The target is the SpoOB alpha-helical domain-containing protein from Allobacillus.

Target sequence: MDTETFLNTMKLYRHKLLNELQVIHGYQSMNMKEESMEKLNRFIGELNAERVLQSLDAPEYVRLILLWKIQHPEVSLQYQTTGKSQSLRNYVQVMCQDAQTVIDKVEEIAQEDTSLSIHLSYQPEIKIDYIITNVEKDKQNDSENEAKNDLQKIVFQYCYK

Starting minibinder sequence: MEFPYDKLRIKVEELKDENGKFYFFATIRKDDPSNRLIAYFKTRKPLDEAVAKAKSIADTYLKHH

Predicted starting complex, target first:
């Protein structure tokens, strides 16, 4: 356990929270009530999604994903679970190994509009889908409109018995 | 097109979508009796780029497994 890394991570997380609140406060101070409320609702939604991830009975996996997200705020992260929850503790090591593969791919291709979606389903078998979405073209020709419509997806699927 | 790649197996197929447009569908699987799917993607890029992308995904997986 690295105390300095923990403290630095908490500092980054606090900065994220304050920045979100400062944007909301800024809209409010400019009498932009609709924009302020939209940002607030979106921020609340992000916190609820983090809570869903933290509810997993897979502590080392939850730690891995949360620390990674805090250190990579440029990547949009979405979480979903379906089905009746059950303990994942028997699979945590393999789940972390699989997640690290996905994380490395995200870091390799990440851009301003990169997102990662994590779908965990408990039934009929425990399965995690990782969907990486990115625009394939970094630069190019006159294909701006086509580039916006040409989303790149890579799907990793892992099943656990 | 289907070939072994280290302990994995890569398959790249040309398919048609609902509008008759061609695309490549790539899968990366374990090259063992389980034949477990590891990753997949679709692309309208040329075949050589689809194959290169599949190999890149496979390399990332092999780094951790």
């Amino acid at each position: 356990m690295d105390t300095e890394t923990f403290l630095n991570t908490m500092k980054l997380y606090r900065h994220k929270l304050l920045n979100e609140l400062q944007v909301i406060h800024g809209y409010q101070s400019m009498n932009m009530k609709e924009e302020s409320m939209e940002k607030l609702n979106r921020f609340i939604g992000e916190l609820n999604a983090e809570r869903v991830l933290q509810s997993l009975d897979a502590p080392e996996y939850v730690r891995l994903i949360l620390l990674w997200k805090i250190q990579h705020p440029e990547v949009s992260l979405q979480y979903q679970t379906t089905g009746k929850s059950q303990s994942l503790r028997n699979y945590v090591q393999v789940m972390c190994q699989d997640a690290q593969t996905v994380i490395d791919k995200v870091e390799e291709i990440a851009q301003e509009d990169t997102s990662l979606s994590i779908h965990l389903s408990y039934q009929p078998e425990i399965k995690i889908d990782y969907i990486i979405t990115n625009v394939e073209k970094d630069k190019q020709n006159d294909s701006e409109n086509e580039a916006k419509n040409d989303l790149q997806k890579i799907v990793f699927q892992y099943c656990y018995k | 097109m289907e070939f072994p790649y280290d302990k994995l197996r890569i398959k790249v197929e040309e398919l048609k979508d609902e509008n008759g447009k061609f695309y490549f569908f790539a899968t990366i699987r374990k090259d063992d009796p389980s034949n477990r799917l590891i990753a997949y993607f679709k692309t309208r890029k040329p075949l050589d780029e689809a194959v290169a992308k599949a190999k890149s995904i496979a390399d990332t997986y092999l780094k951790h497994h």

Every structure and binding outcome described here comes from prediction, not measurement.

## Trial 1: K45→E and K53→R

Together, K45→E and K53→R may weaken binding relative to the starting design, which remains the running best. The binder's loop residue K45 originally grazes target E136, and its helical K53 rests against target I154. The double mutant cannot be placed reliably on the target. A glutamate near E136 could be repelled, or arginine could fit poorly beside I154, but the two effects cannot be separated.

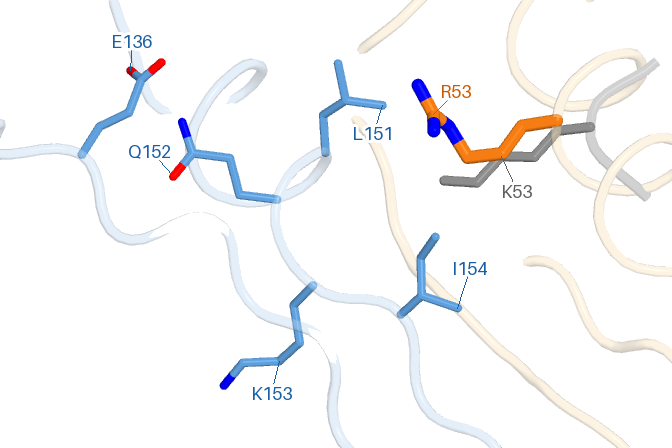
K53→R, with the old side chain in gray, the new one in orange, and target residues including Q152, K153 and I154 in blue. The close-ups each come from a single predicted structure, whose polar contacts are dashed; a bond that most other predictions lack is treated as absent in the text.

## Trial 2: R36→H

With R36→H in place, the binder is predicted to bind about as before. Position 36 lies on the binder strand that pairs with a target strand. Arginine only brushes target C159, while histidine settles against it. The closer contact brings no evident benefit, and R36 stays.

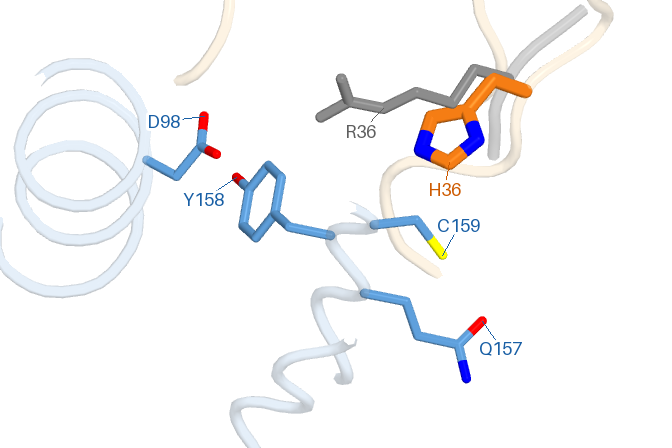
R36→H with target D98, Q157, Y158 and C159.

## Trial 3: S34→T

S34→T yields a binder expected to grip about as firmly as the running best. Neither residue makes lasting contact with the target from this binder loop, so the extra methyl group probably has nothing to engage. S34 stays.

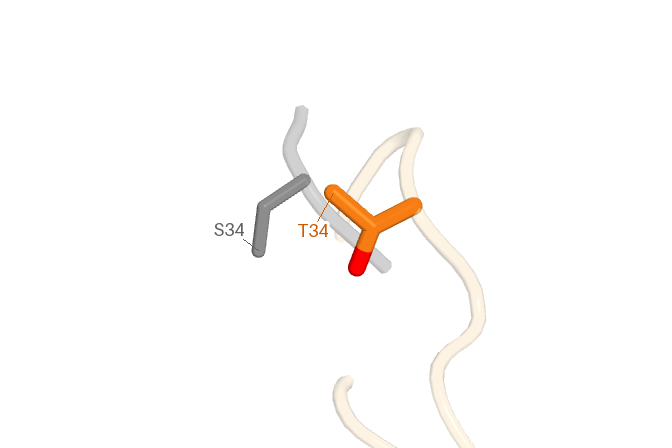
S34→T, with no target residue near enough to be drawn.

## Trial 4: R36→V and H64→N

R36→V with H64→N may make the binder more potent, and the pair becomes the running best. At the end of the binder's helix, H64 lies against target Q100, T101 and D104, hydrogen-bonds to D104 and makes a backbone hydrogen bond to Q97. Asparagine keeps the D104 hydrogen bond and the packing with Q100 and T101, while binder H65 gains packing with target D98.

On the strand, V36 has no persistent target contact. Valine's preference for strands may help, as may a compact amide beside D104, but neither mutation can be credited alone.

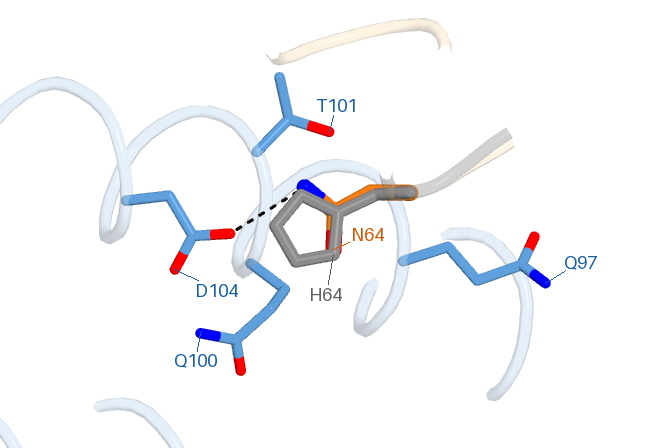
H64→N with target Q97, Q100, T101 and D104.

## Trial 5: I57→V

Once I57→V is introduced, the binder is predicted to bind more loosely, so I57 stays. Both side chains reach from the binder's helix to target I154 and F156. Elsewhere, binder T60 gains contact with target D104, and binder H65 loses its packing with target D98. Valine is one carbon smaller and plausibly fills this hydrophobic patch less well, even with the same partners.

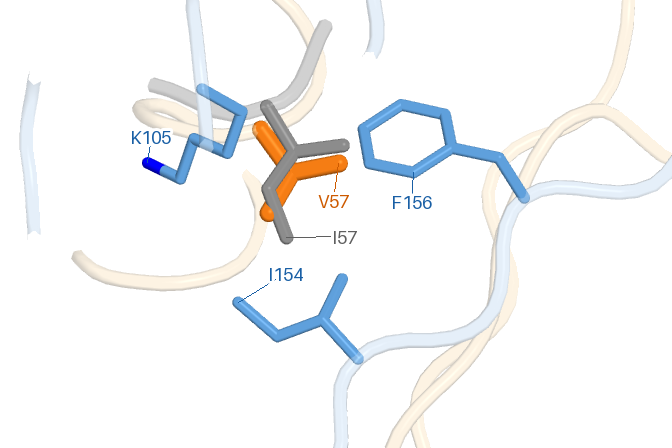
I57→V with target K105, I154 and F156.

## Trial 6: S56→A

S56→A yields a binder expected to grip far less firmly, and it is discarded. From the binder's helix, S56 hydrogen-bonds to target K105. Alanine lacks the necessary hydroxyl, and no dependable binding arrangement emerges. Since alanine generally suits helices, the lost hydrogen bond is the likeliest cause.

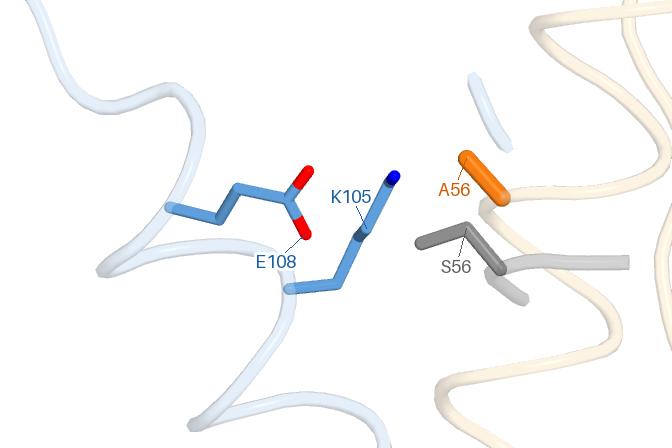
S56→A with target K105 and E108.

## Trial 7: K42→H

K42→H may leave potency about unchanged, and K42 stays. On the binder's strand, a marginal contact with target D150 gives way to an equally marginal one with Q152. Binder K53 gains a hydrogen bond to target Q152 and binder T60 meets target D104, while binder H65 loses its packing with target D98. These shifts apparently matter little overall.

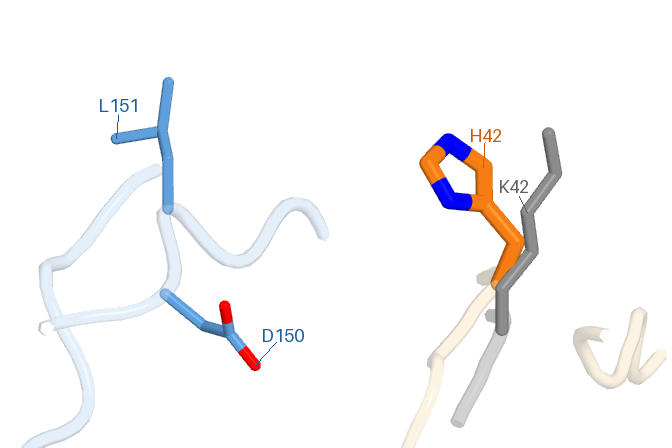
K42→H with target D150 and L151.

## Trial 8: Y40→L

With Y40→L, the binder is predicted to bind far more loosely, so Y40 stays. This binder strand residue pairs with target V155 through backbone hydrogen bonding and also lies against it. The leucine variant has no reliable docking position. Leucine offers the same backbone groups, which suggests that tyrosine's side chain is needed to support the pairing.

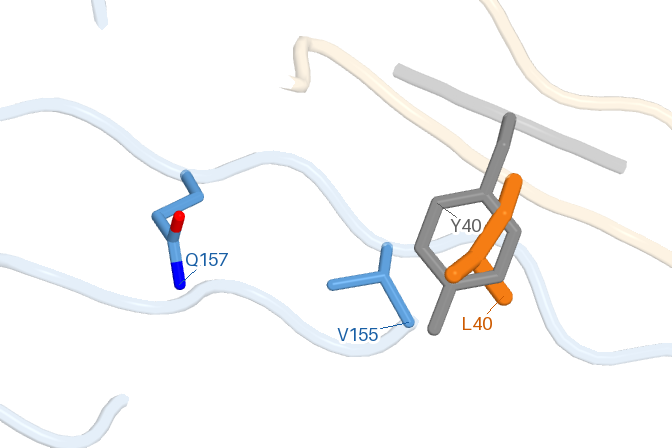
Y40→L with target V155 and Q157.

## Trial 9: Y40→M

Y40→M yields a binder whose predicted grip is far weaker, and it too is dropped. Methionine is longer and more flexible than leucine, yet again the tyrosine's pairing with target V155 gives way to an uncertain placement. Hydrophobicity alone seems insufficient. The flat ring, its hydroxyl or tyrosine's strand preference may be what counts.

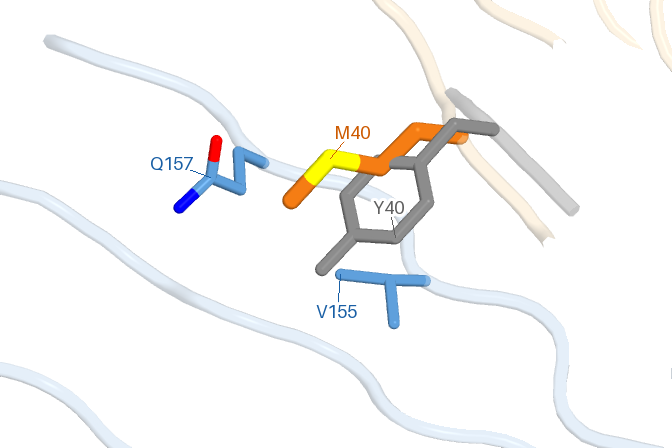
Y40→M with target V155 and Q157.

## Trial 10: K53→T

K53→T may leave the binder about as potent as the running best, which keeps K53. The shorter threonine no longer reaches target I154 from the helix, and binder H65 loses its packing with target D98. Lysine's contact thus looks dispensable, although this does not settle how arginine behaves here in trial 1.

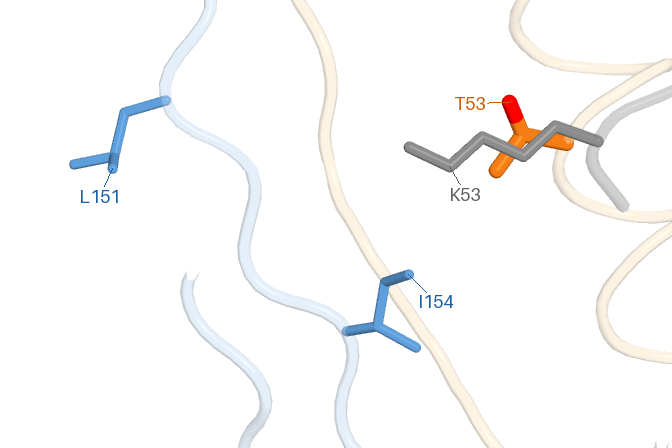
K53→T with target L151 and I154.

## Trial 11: L37→Y

Once L37→Y is made, predicted binding is far looser, and the mutation is rejected. On the binder's pairing strand, L37 only skims target Q157, yet the tyrosine variant finds no convincing fit. So faint a contact does not explain the result. The large ring may crowd the interface or disturb the binder's own fold.

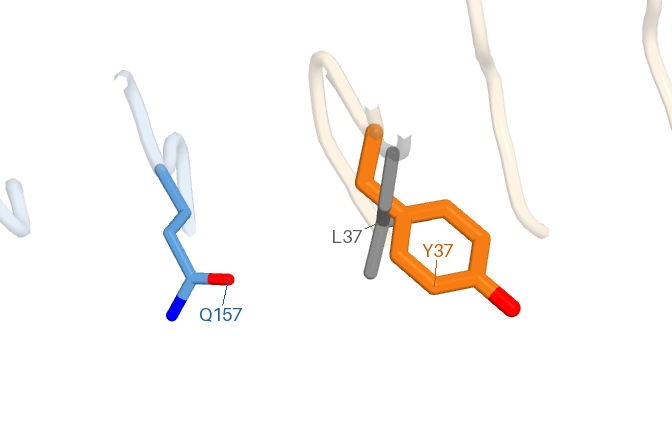
L37→Y with target Q157.

## Trial 12: L37→A

L37→A yields a binder expected to grip about as firmly, and it is not carried forward. Alanine preserves the light touch on target Q157, and neighbouring binder I38 gains contact with target Y158. Position 37 appears to tolerate shrinking much better than enlargement.

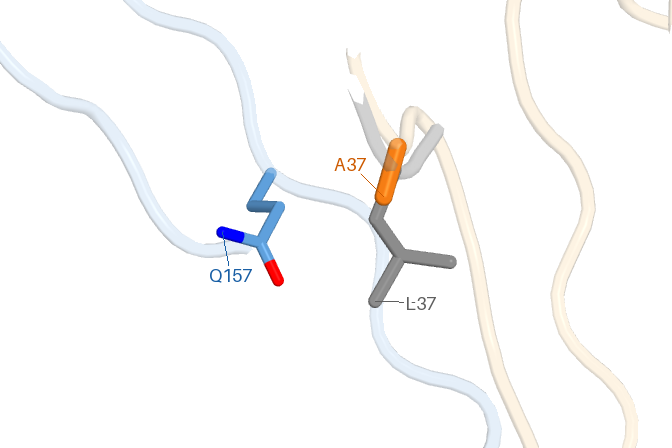
L37→A with target Q157.

## Trial 13: A39→I

A39→I may render the binder far more potent, and it joins the running best. Both side chains meet target F156 from the binder's strand, but isoleucine offers the ring more hydrophobic surface and favors strand geometry.

New contacts also appear along the strand. Binder V36 forms backbone hydrogen bonding with target C159, binder L37 meets target Y158, and binder Y40 reaches target Q157. Better filling beside F156 probably seats the strand so that the pairing extends further.

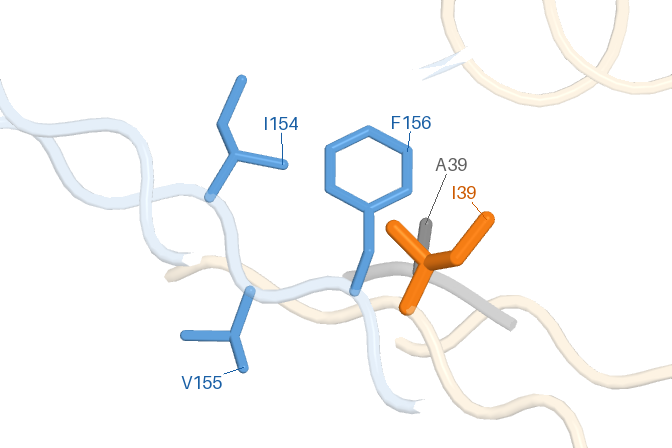
A39→I with target I154, V155 and F156.

## Trial 14: Y40→E

With Y40→E, the binder is predicted to bind far more loosely, so the running best stands. Binder Y40 now lies against both target V155 and Q157, whereas the glutamate variant cannot be positioned with any certainty. Charge may hurt, but uncharged leucine and methionine also fare badly, making the loss of tyrosine the simpler explanation.

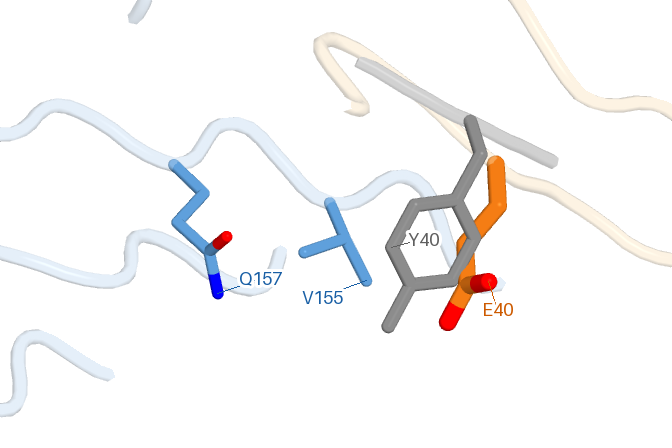
Y40→E with target V155 and Q157.

## Trial 15: F41→M

F41→M yields a binder expected to grip far less firmly, and F41 stays. This phenylalanine presses on target I154 from the binder's strand. With methionine, no trustworthy complex is modelled. A flexible chain probably cannot replace the broad, rigid ring, whether against I154 or within the binder itself.

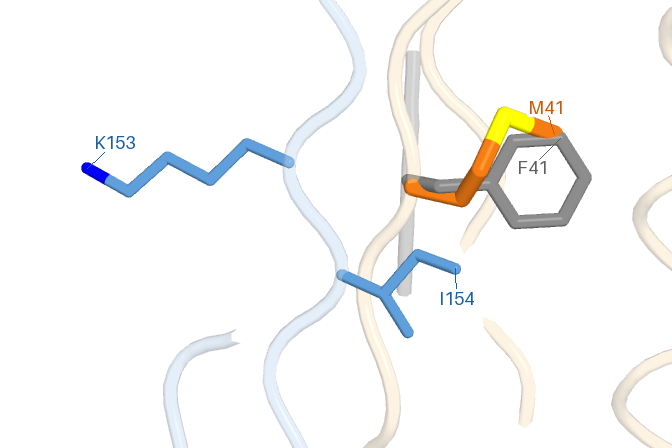
F41→M with target K153 and I154.

## Trial 16: L37→A

L37→A, now alongside I39, may make the binder more potent, and it enters the running best. Alanine keeps leucine's contact with target Y158, while binder I57 loses contact with target F156 and binder N64 with target T101. These losses do not explain the gain.

The same mutation is neutral in trial 12. Perhaps a small side chain fits better once I39 has brought position 37 against Y158. A neutral mutation can be worth revisiting after its surroundings change.

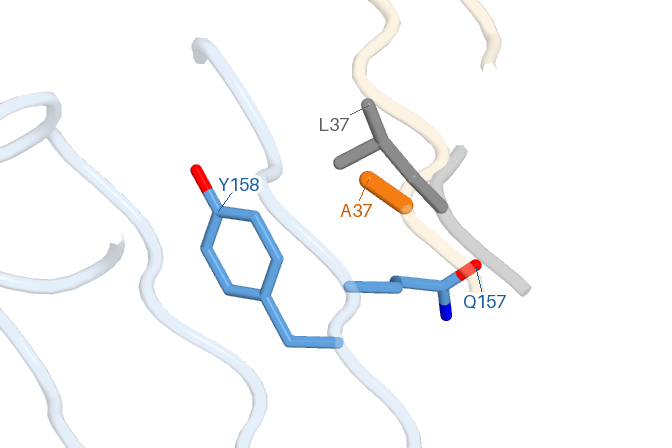
L37→A with target Q157 and Y158.

## Trial 17: R44→I

Once R44→I is introduced, the binder is predicted to bind much as before, so R44 stays. Both side chains only graze target D150 from a binder loop. Removing the positive charge has little effect, suggesting that its attraction to D150 contributes little.

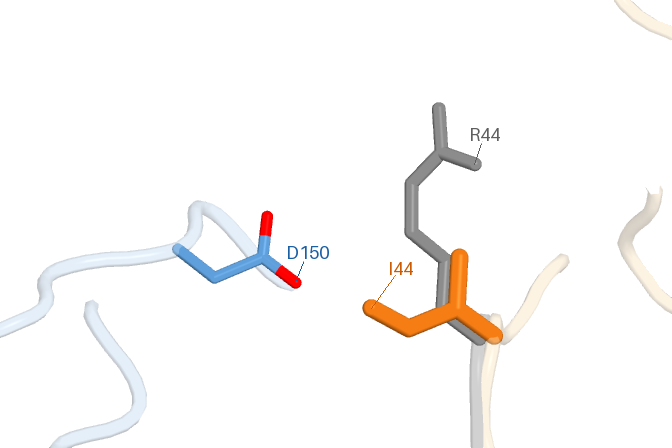
R44→I with target D150.

## The best design and what the target wants

The best design carries R36→V, L37→A, A39→I and H64→N, and is predicted to bind far better than the starting design, with a confidently modelled interface.

Final sequence: MEFPYDKLRIKVEELKDENGKFYFFATIRKDDPSNVAIIYFKTRKPLDEAVAKAKSIADTYLKNH

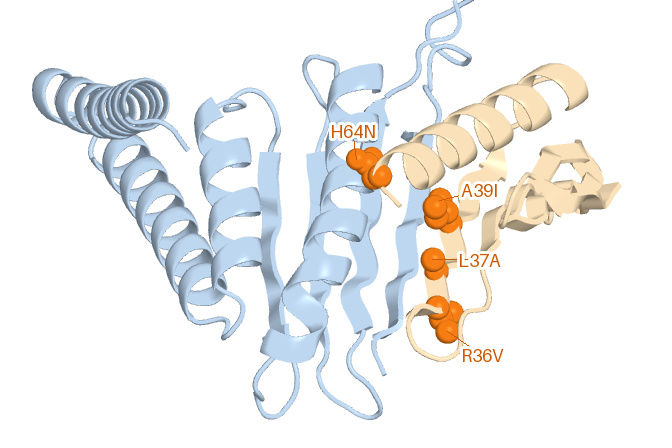
The final complex, with the target in pale blue, the binder in pale orange and the side chains that differ from the start as orange spheres.

The predictions favor a binder strand that extends the target's sheet, with binder V36, I38 and Y40 pairing through their backbones with target C159, Q157 and V155. Along that strand, they favor a small residue at 37 beside target Y158, isoleucine at 39 against F156, tyrosine at 40 across V155 and Q157, and phenylalanine at 41 against I154.

On the binder's helix, they favor isoleucine at 57 against target I154 and a hydroxyl at 56 to hydrogen-bond with target K105. The best design also places N64 in a hydrogen bond with target D104, though its benefit is seen only together with V36. Binder T60 and Y61 against target T101, the salt bridge from binder K63 to target D104, and binder H65 against target Q97 and D98 complete this side, but none of them is mutated in these trials.

The predictions argue against replacing the aromatic rings at binder positions 40 and 41, placing a large ring at 37, shortening I57, removing the S56 hydroxyl, or combining E45 with R53. The single substitutions tried at binder positions 34, 42, 44 and 53 make little difference to predicted binding.